The starting design is a 77-residue minibinder directed at the host attachment protein of Marinobacter, possibly a single domain of it. No experimental measurements enter here: all structures and binding effects are computational predictions.

Target: MDKTWIVVADSAHARILATTQRVNTPAEIASLEHPESRMKQSELVSDKPGQTNDRMGVAQNQMEEPDYRGQEQEDFASTIIEKLEEGRQQGRFDSLVLVAAPNFLGILRNSLSKPLSKMVTQSLDKNLVTHDEESIRKHLFH

Starting design: MSLREEARRAYEEAAEYARRRGYRFEAEPPFDPEAYDPGSKIVVFEISGDLDERELRLFRRFVELYRRLRRELRRRQ

Modelled complex:
């Protein structure tokens, strides 16, 4: 069987599991956290000098506020992709499975390099981050 | 023995084994179960080598204790 890495993530947590057989419970080999992805946008912009969610007439209406929460999610996806690229270059997996809620799954897929994208054999649009490894296996391989 | 102390011992055993194999077993910042806060922005752990099934059983003990610790700390109010 191909060496397979399974990424199980939401916007703030990612787990990477490894397996070589579909009937075996995969083993967790990495855990990453990015709690900034759960912060409200107002909390992220509170470090912005002289500007908050206050309305100040024309100046406020002329400024488009960046989506800092979306940026944090893209930052986290980039961190995950960097770990996957390291593993690819080291020959640690031949196949890749992505498991994430629909919005974050889309961000992950858009962030993949072309070589990584070609290695994806399965995607599941569910948030299974809190599930144990056997439950994850059962969702993916039946 | 407390859950934090069990996790610390399991981490140290796994780290010692990884070091002897030449593998990286690391957290960023370094894992400290006495100071661990699951709300922090960290790489909690990463195993940088291909482990066989015997080696995975060693690391699984740490992973199980870490997950229990994380769950208990998230329950506290």
């Amino acid at each position: 069987m191909d060496k397979t890495w399974i990424v199980v993530a939401d916007s703030a947590h990612a787990r990477i599991l490894a397996t070589t057989q579909r009937v075996n419970t995969p083993a967790e080999i990495a855990s990453l956290e990015h709690p900034e992805s759960r912060m409200k946008q107002s909390e992220l912009v509170s470090d912005k000098p002289g500007q908050t969610n206050d309305r100040m007439g024309v100046a406020q209406n002329q400024m488009e506020e960046p989506d800092y929460r979306g940026q944090e999610q893209e930052d986290f996806a980039s961190t995950i992709i960097e770990k996957l690229e390291e593993g690819r270059q080291q020959g640690r997996f031949d196949s890749l499975v992505l498991v994430a809620a629909p919005n974050f799954l889309g961000i992950l897929r858009n962030s993949l390099s072309k070589p990584l994208s070609k290695m994806v054999t399965q995607s599941l649009d569910k948030n299974l981050v809190t599930h144990d490894e056997e439950s994850i296996r059962k969702h993916l391989f039946h | 023995m407390s859950l934090r102390e069990e996790a610390r011992r399991a981490y140290e055993e796994a780290a010692e084994y990884a070091r002897r194999r030449g593998y990286r077993f690391e957290a960023e910042p370094p894992f400290d179960p006495e100071a661990y806060d699951p709300g922090s922005k960290i790489v909690v752990f990463e195993i940088s080598g291909d482990l066989d099934e015997r080696e995975l059983r060693l690391f699984r003990r740490f992973v199980e204790l870490y997950r229990r610790l994380r769950r208990e700390l998230r329950r506290r109010q």

The binder lays its second strand alongside a target strand, with backbone hydrogen bonds to the target's Ile29, Ser31 and Glu33. The preceding binder loop reaches target Glu33 and Glu36, while the binder's second helix lies over the target's sheet. Binder Glu46 and Asp50 form salt bridges with target Lys83 and Arg92, respectively.

## Variant 1: position 70

What does p.Arg70Lys do in the binder's second helix?

Result: The variant is expected to be a weaker binder. Arg70 rests against target His13, hydrogen-bonds to it and forms a salt bridge with target Glu33. With lysine, no reliable placement emerges, suggesting that positive charge alone does not reproduce these interactions.

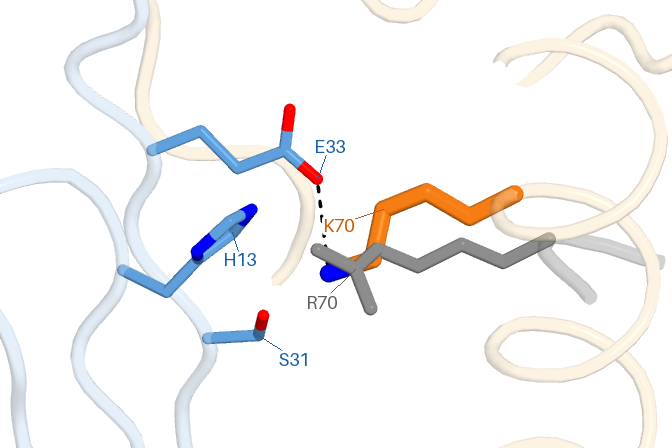
The p.Arg70Lys site, with the old side chain in gray, the new one in orange, and target His13, Ser31 and Glu33 in blue. Throughout, dashed lines are the polar contacts of just the one model drawn; a bond that most other predictions lack is treated as absent in the text.

## Variant 2: positions 42, 45 and 67

How do p.Ile42Arg, p.Phe45Tyr and p.Arg67Leu fare together, across loop, strand and helix?

Result: A predicted loss. Originally, the Ile42 backbone bonds to target Glu33, Phe45 covers target Glu28 through Ser31, and Arg67 pairs with target Glu133. The new binding mode is uncertain, and no single change can be blamed.

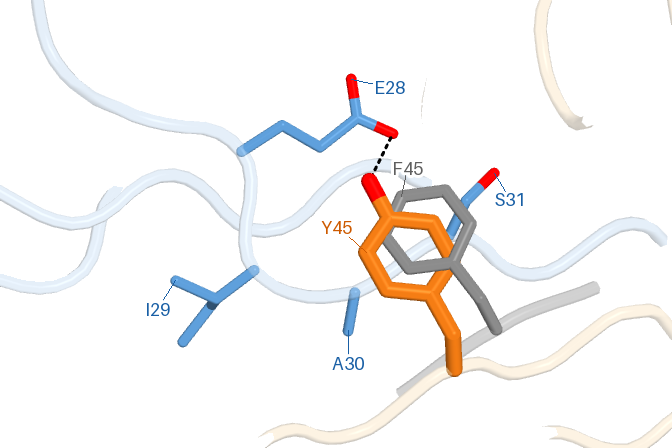
The p.Phe45Tyr change beside target Glu28, Ile29, Ala30 and Ser31.

## Variant 3: positions 42, 60 and 67

What follows from combining p.Ile42Tyr, p.Arg60Tyr and p.Arg67Asn?

Result: The combination is computed to be strongly unfavorable. It adds bulk at loop position 42, replaces a helix arginine that only grazes target Thr25 and Pro26, and removes the charge that pairs with target Glu133. Without a dependable model of the complex, these effects cannot be separated.

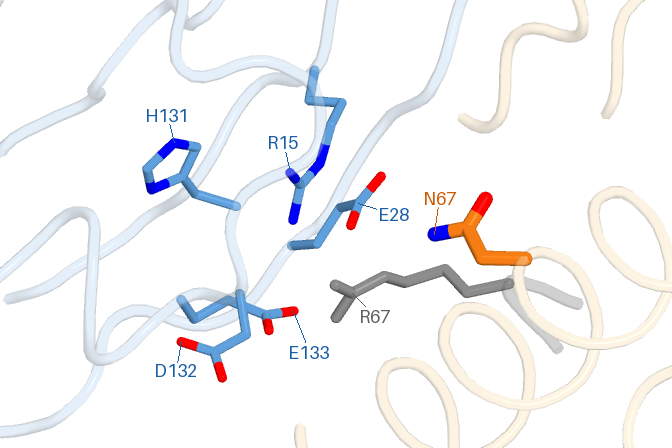
The p.Arg67Asn change, overlaid on the earlier pose, near target Arg15, Glu28 and Glu133.

## Variant 4: position 39

How does the binder's loop respond to p.Gly39Phe?

Result: A weaker binder is expected. Gly39 only brushes target Glu33 and Pro35, so lost contacts explain little, and the variant's placement is unresolved. The loop may need a backbone shape that glycine adopts more easily.

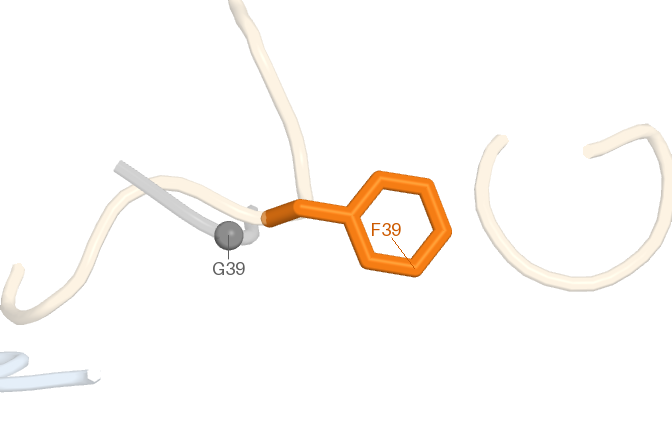
The p.Gly39Phe change, overlaid on the earlier pose, with no target residue close enough to draw.

## Variant 5: position 66

What happens when p.Tyr66Phe removes a hydroxyl from the second helix?

Result: This is a predicted loss. Tyr66 lies against target Ser31 and hydrogen-bonds to it. Phenylalanine keeps the ring but cannot make that bond, a plausible reason why the variant docks ambiguously.

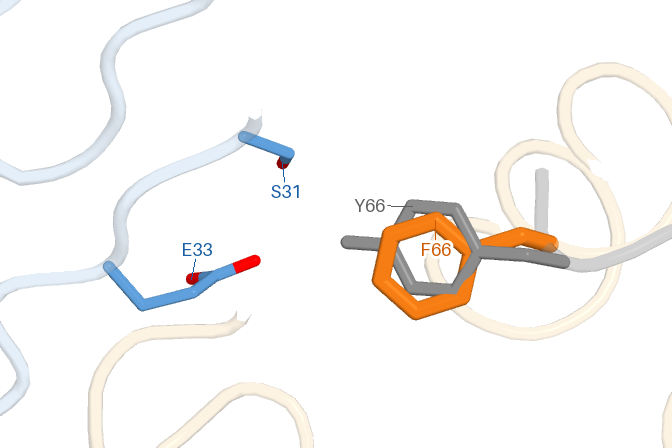
The p.Tyr66Phe change near target Ser31 and Glu33.

## Variant 6: position 45

What is the effect of p.Phe45Glu in the pairing strand?

Result: The variant is expected to be a much weaker binder, and its position on the target is unclear. Phe45 spreads over target Glu28, Ile29, Ala30 and Ser31. Glutamate probably sacrifices that nonpolar cover while bringing negative charge near target Glu28.

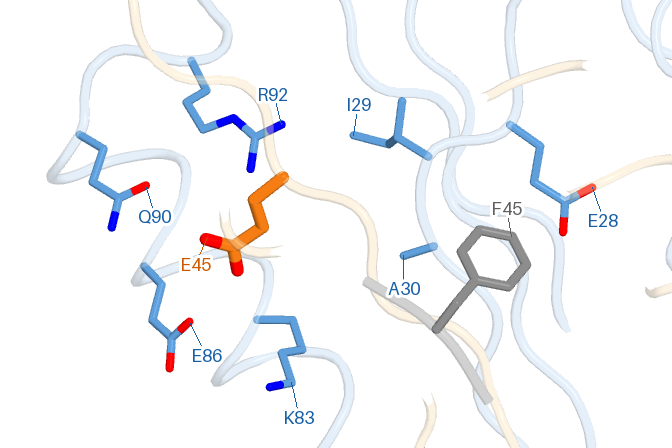
The p.Phe45Glu change, overlaid on the earlier pose, with target Glu28, Ile29, Ala30 and Lys83.

## Variant 7: positions 43, 50 and 67

Where do p.Val43Ala, p.Asp50Asn and p.Arg67Gln leave the design?

Result: Predicted binding is about unchanged, and the running best stays. Asn50 gives up the salt bridge to target Arg92. Gln67 hydrogen-bonds to target Glu28, while binder Arg60 takes over target Glu133. The binder shifts: Ala43 gains a backbone bond to target Glu33 as binder Ile42 and Val44 lose theirs to the target strand. Gains and losses apparently balance.

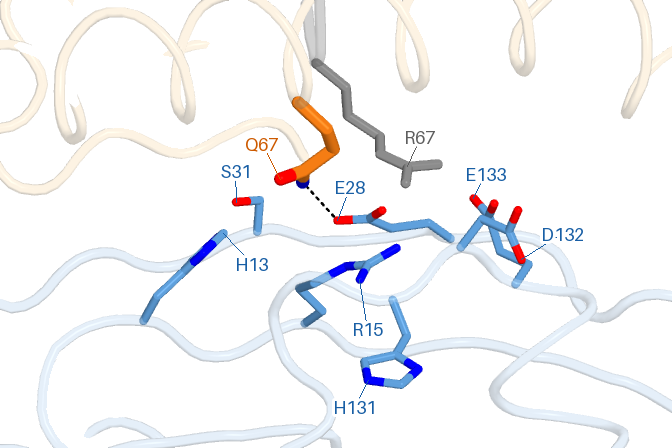
The p.Arg67Gln change among target Arg15, Glu28, Ser31 and Glu133.

## Variant 8: position 47

What does p.Ile47Lys do farther along the strand?

Result: The change is computed to be unfavorable, leaving the docking in doubt. Ile47 bonds to target Ile29 and Arg92 through its backbone, which lysine could also do. Perhaps the branched, nonpolar side chain holds the strand in shape better.

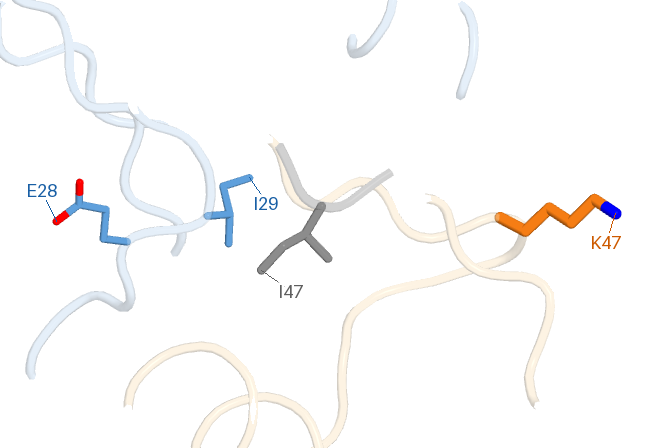
The p.Ile47Lys change, overlaid on the earlier pose, beside target Glu28 and Ile29.

## Variant 9: position 46

How does p.Glu46Arg, a charge reversal in the strand, turn out?

Result: The predicted loss is large. Glu46 lies against target Lys83 and forms a salt bridge with it, despite target Glu86 nearby. Arginine yields no trustworthy arrangement, probably because it turns that attraction into repulsion.

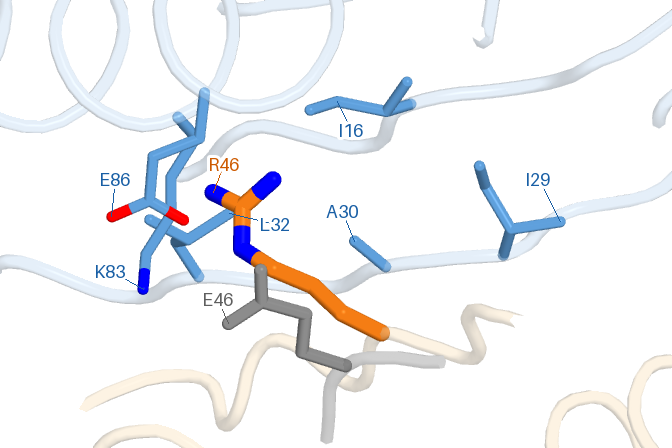
The p.Glu46Arg change, overlaid on the earlier pose, near target Leu32, Lys83 and Glu86.

## Variant 10: positions 42, 44 and 67

What comes of p.Ile42Trp, p.Val44Trp and p.Arg67Glu?

Result: Together they are expected to make a weaker binder, with no settled placement. Ile42 and Val44 supply backbone bonds to target Glu33 and Ser31, which large rings might disturb. Glu67 could also repel target Glu133, the former partner of Arg67. Neither explanation is tested alone.

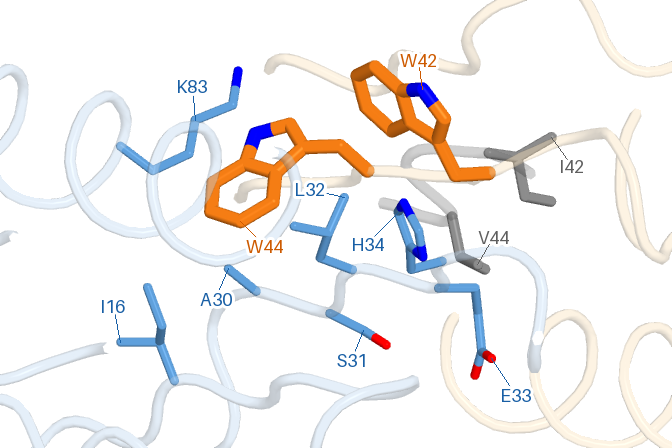
The p.Ile42Trp and p.Val44Trp changes near target Ser31, Leu32, Glu33 and His34.

## Variant 11: position 45

What about p.Phe45Gln, which is polar but uncharged?

Result: It is computed to be highly unfavorable, and the complex is poorly defined. Since glutamine and glutamate both fare badly, charge is unlikely to be the whole explanation. Losing the ring's cover over target Glu28 through Ser31 fits both.

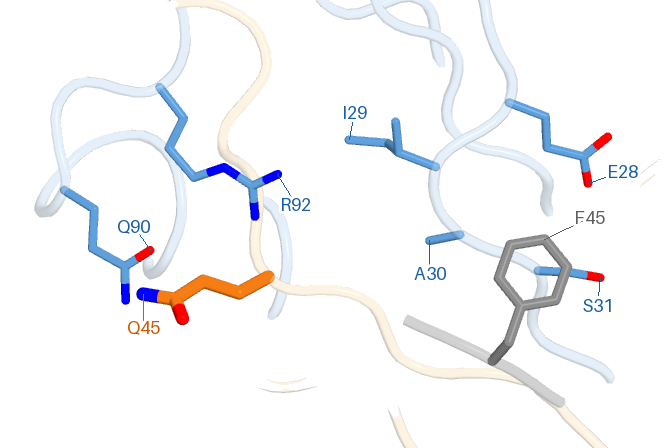
The p.Phe45Gln change, overlaid on the earlier pose, beside target Glu28, Ile29, Ala30 and Ser31.

## Variant 12: positions 41, 46 and 60

How does the design take p.Lys41Thr, p.Glu46Asp and p.Arg60Val?

Result: The set brings a predicted loss. Lys41 leans on target Glu36, Glu46 pairs with target Lys83, and Arg60 makes little contact. The shorter aspartate may reach its partner less well, but the new geometry is uncertain and the changes are not isolated.

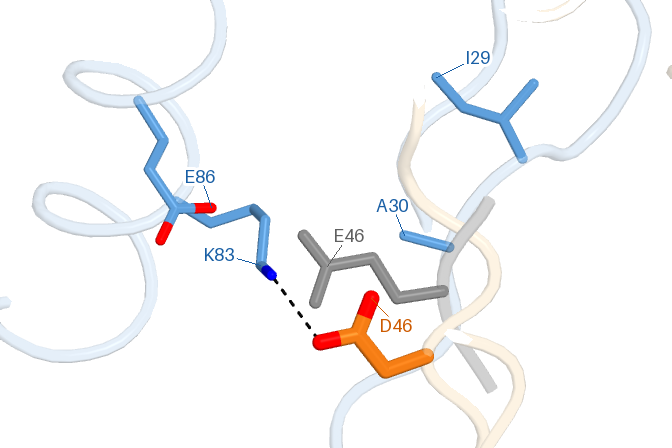
The p.Glu46Asp change near target Ala30, Lys83 and Glu86.

## Variant 13: position 41

What does p.Lys41Phe do in the loop?

Result: A weaker binder is expected, with no convincing docked structure. Phenylalanine replaces the flexible lysine beside target Glu36, and its bulky ring may fit poorly against this acidic surface.

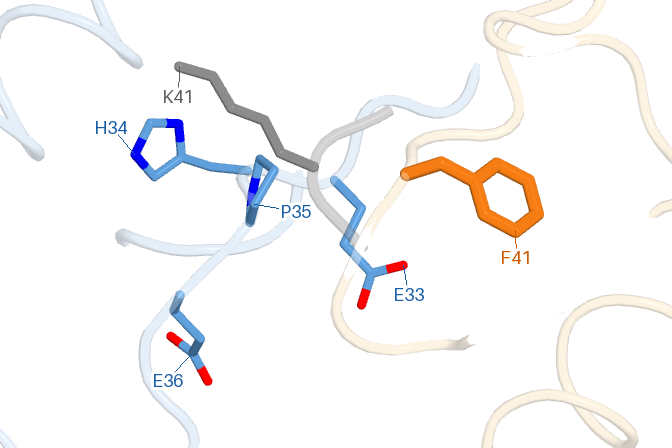
The p.Lys41Phe change beside target Glu33, His34, Pro35 and Glu36.

## Variant 14: position 70

How does p.Arg70Gln compare with the running best?

Result: It is computed to be roughly neutral and is not kept. Gln70 hydrogen-bonds to target Glu33 in place of the salt bridge and leaves target His13. Binder Arg67 moves from target Glu133 to pair with Glu28 and rest against Arg15. Given the lysine result, hydrogen-bond geometry may matter more than charge at position 70.

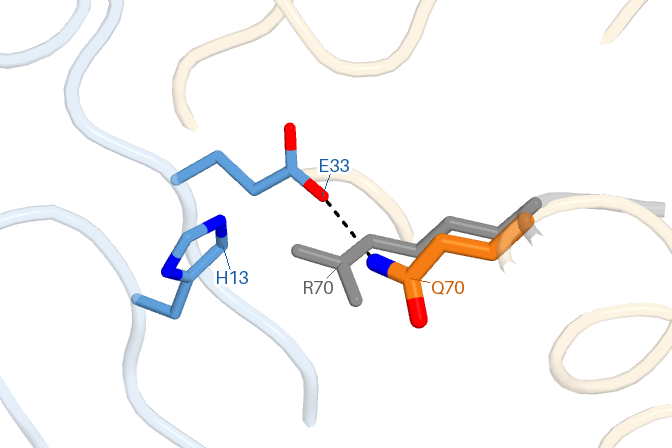
The p.Arg70Gln change with target His13 and Glu33.

## Variant 15: position 41

What happens when p.Lys41Gly removes a loop side chain?

Result: A large predicted gain makes this the running best. The contact with target Glu36 disappears, and Gly41 merely skims target Glu33. However, binder Tyr36 now settles against Glu33, and binder Tyr66 hydrogen-bonds to target His13. Glycine may let the loop bend in a way that lysine, threonine and phenylalanine resist.

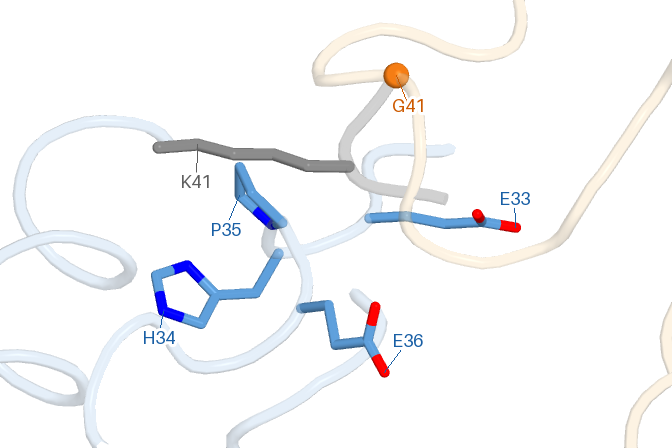
The p.Lys41Gly change beside target Glu33, His34, Pro35 and Glu36.

## Variant 16: position 40

With Gly41 carried forward, what does p.Ser40Gly do?

Result: The variant is expected to be a far weaker binder. Ser40 has no lasting target contact, and Gly40 hardly reaches target Ser37. Binder Gly39 gains a backbone bond to Ser37, but Ile42 loses its bond to target Glu33, and Val44 trades target Ser31 and Glu33 for Leu32. Consecutive glycines may loosen the loop too much.

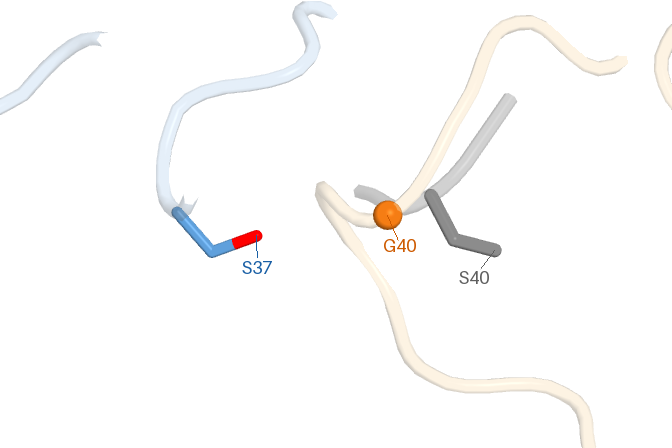
The p.Ser40Gly change near target Ser37.

## Variant 17: positions 42, 60 and 63

On the Gly41 design, what do p.Ile42Leu, p.Arg60Lys and p.Val63Leu do?

Result: They are computed to be strongly favorable and become the running best. Leu42 leaves target Glu33 and Pro35 for Phe76, a suitably hydrophobic partner. Lys60 forms a salt bridge with target Glu133, where Arg60 only grazed Thr25. Leu63 extends valine's contact with target Glu28 to Ser31.

The binder shifts. Val43 takes over the backbone bond to target Glu33, Val44 leaves target Ser31 for Leu32, Ile47 nestles against target Ile29, and Tyr36 loses its hold against Glu33. The credit belongs to the set.

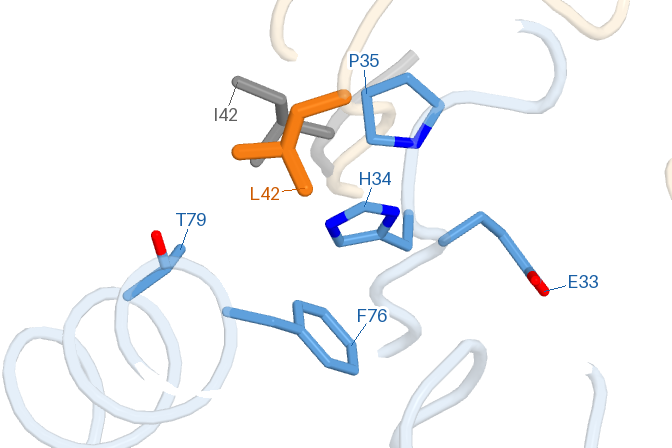
The p.Ile42Leu change among target Glu33, Pro35, Phe76 and Thr79.

## What this target wants

The overall best design carries p.Lys41Gly, p.Ile42Leu, p.Arg60Lys and p.Val63Leu. It is expected to be a much stronger binder than the start, and its interface is modelled with confidence.

Final design: MSLREEARRAYEEAAEYARRRGYRFEAEPPFDPEAYDPGSGLVVFEISGDLDERELRLFKRFLELYRRLRRELRRRQ

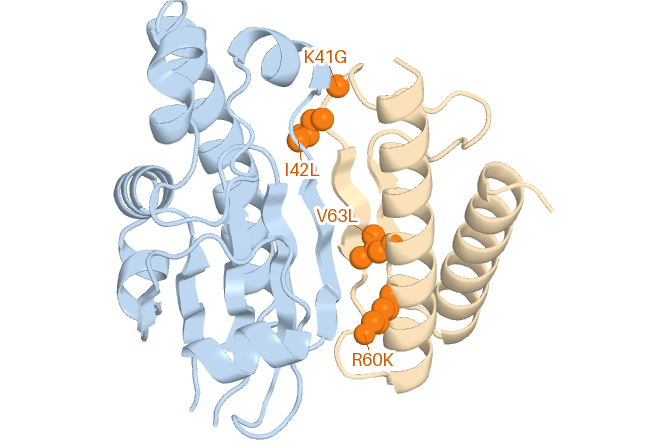
The final complex, with the target pale blue, the binder pale orange, and side chains that differ from the start as orange spheres.

The predictions favor a paired strand, with binder Val43, Phe45 and Ile47 bonding through their backbones to target Glu33, Ser31 and Ile29. Keep phenylalanine at 45 and a branched nonpolar residue at 47. Position 46 suits glutamate, which reaches target Lys83 and Arg92.

In the binder's loop, the predictions favor Gly39, Ser40 and Gly41. Along its helix, they favor Tyr66 with its hydroxyl, and arginine or glutamine at 70 facing target Glu33. Leu42 against target Phe76, Lys60 paired with target Glu133, and Leu63 over the target's sheet are supported as a group.

On these predictions, avoid glutamate or glutamine at binder position 45, positive charge at 46 or 47, lysine at 70, phenylalanine at 39 or 41, and glycine at 40 beside Gly41. Arginine and aromatic residues at 42 also look doubtful, though they appear only in combinations.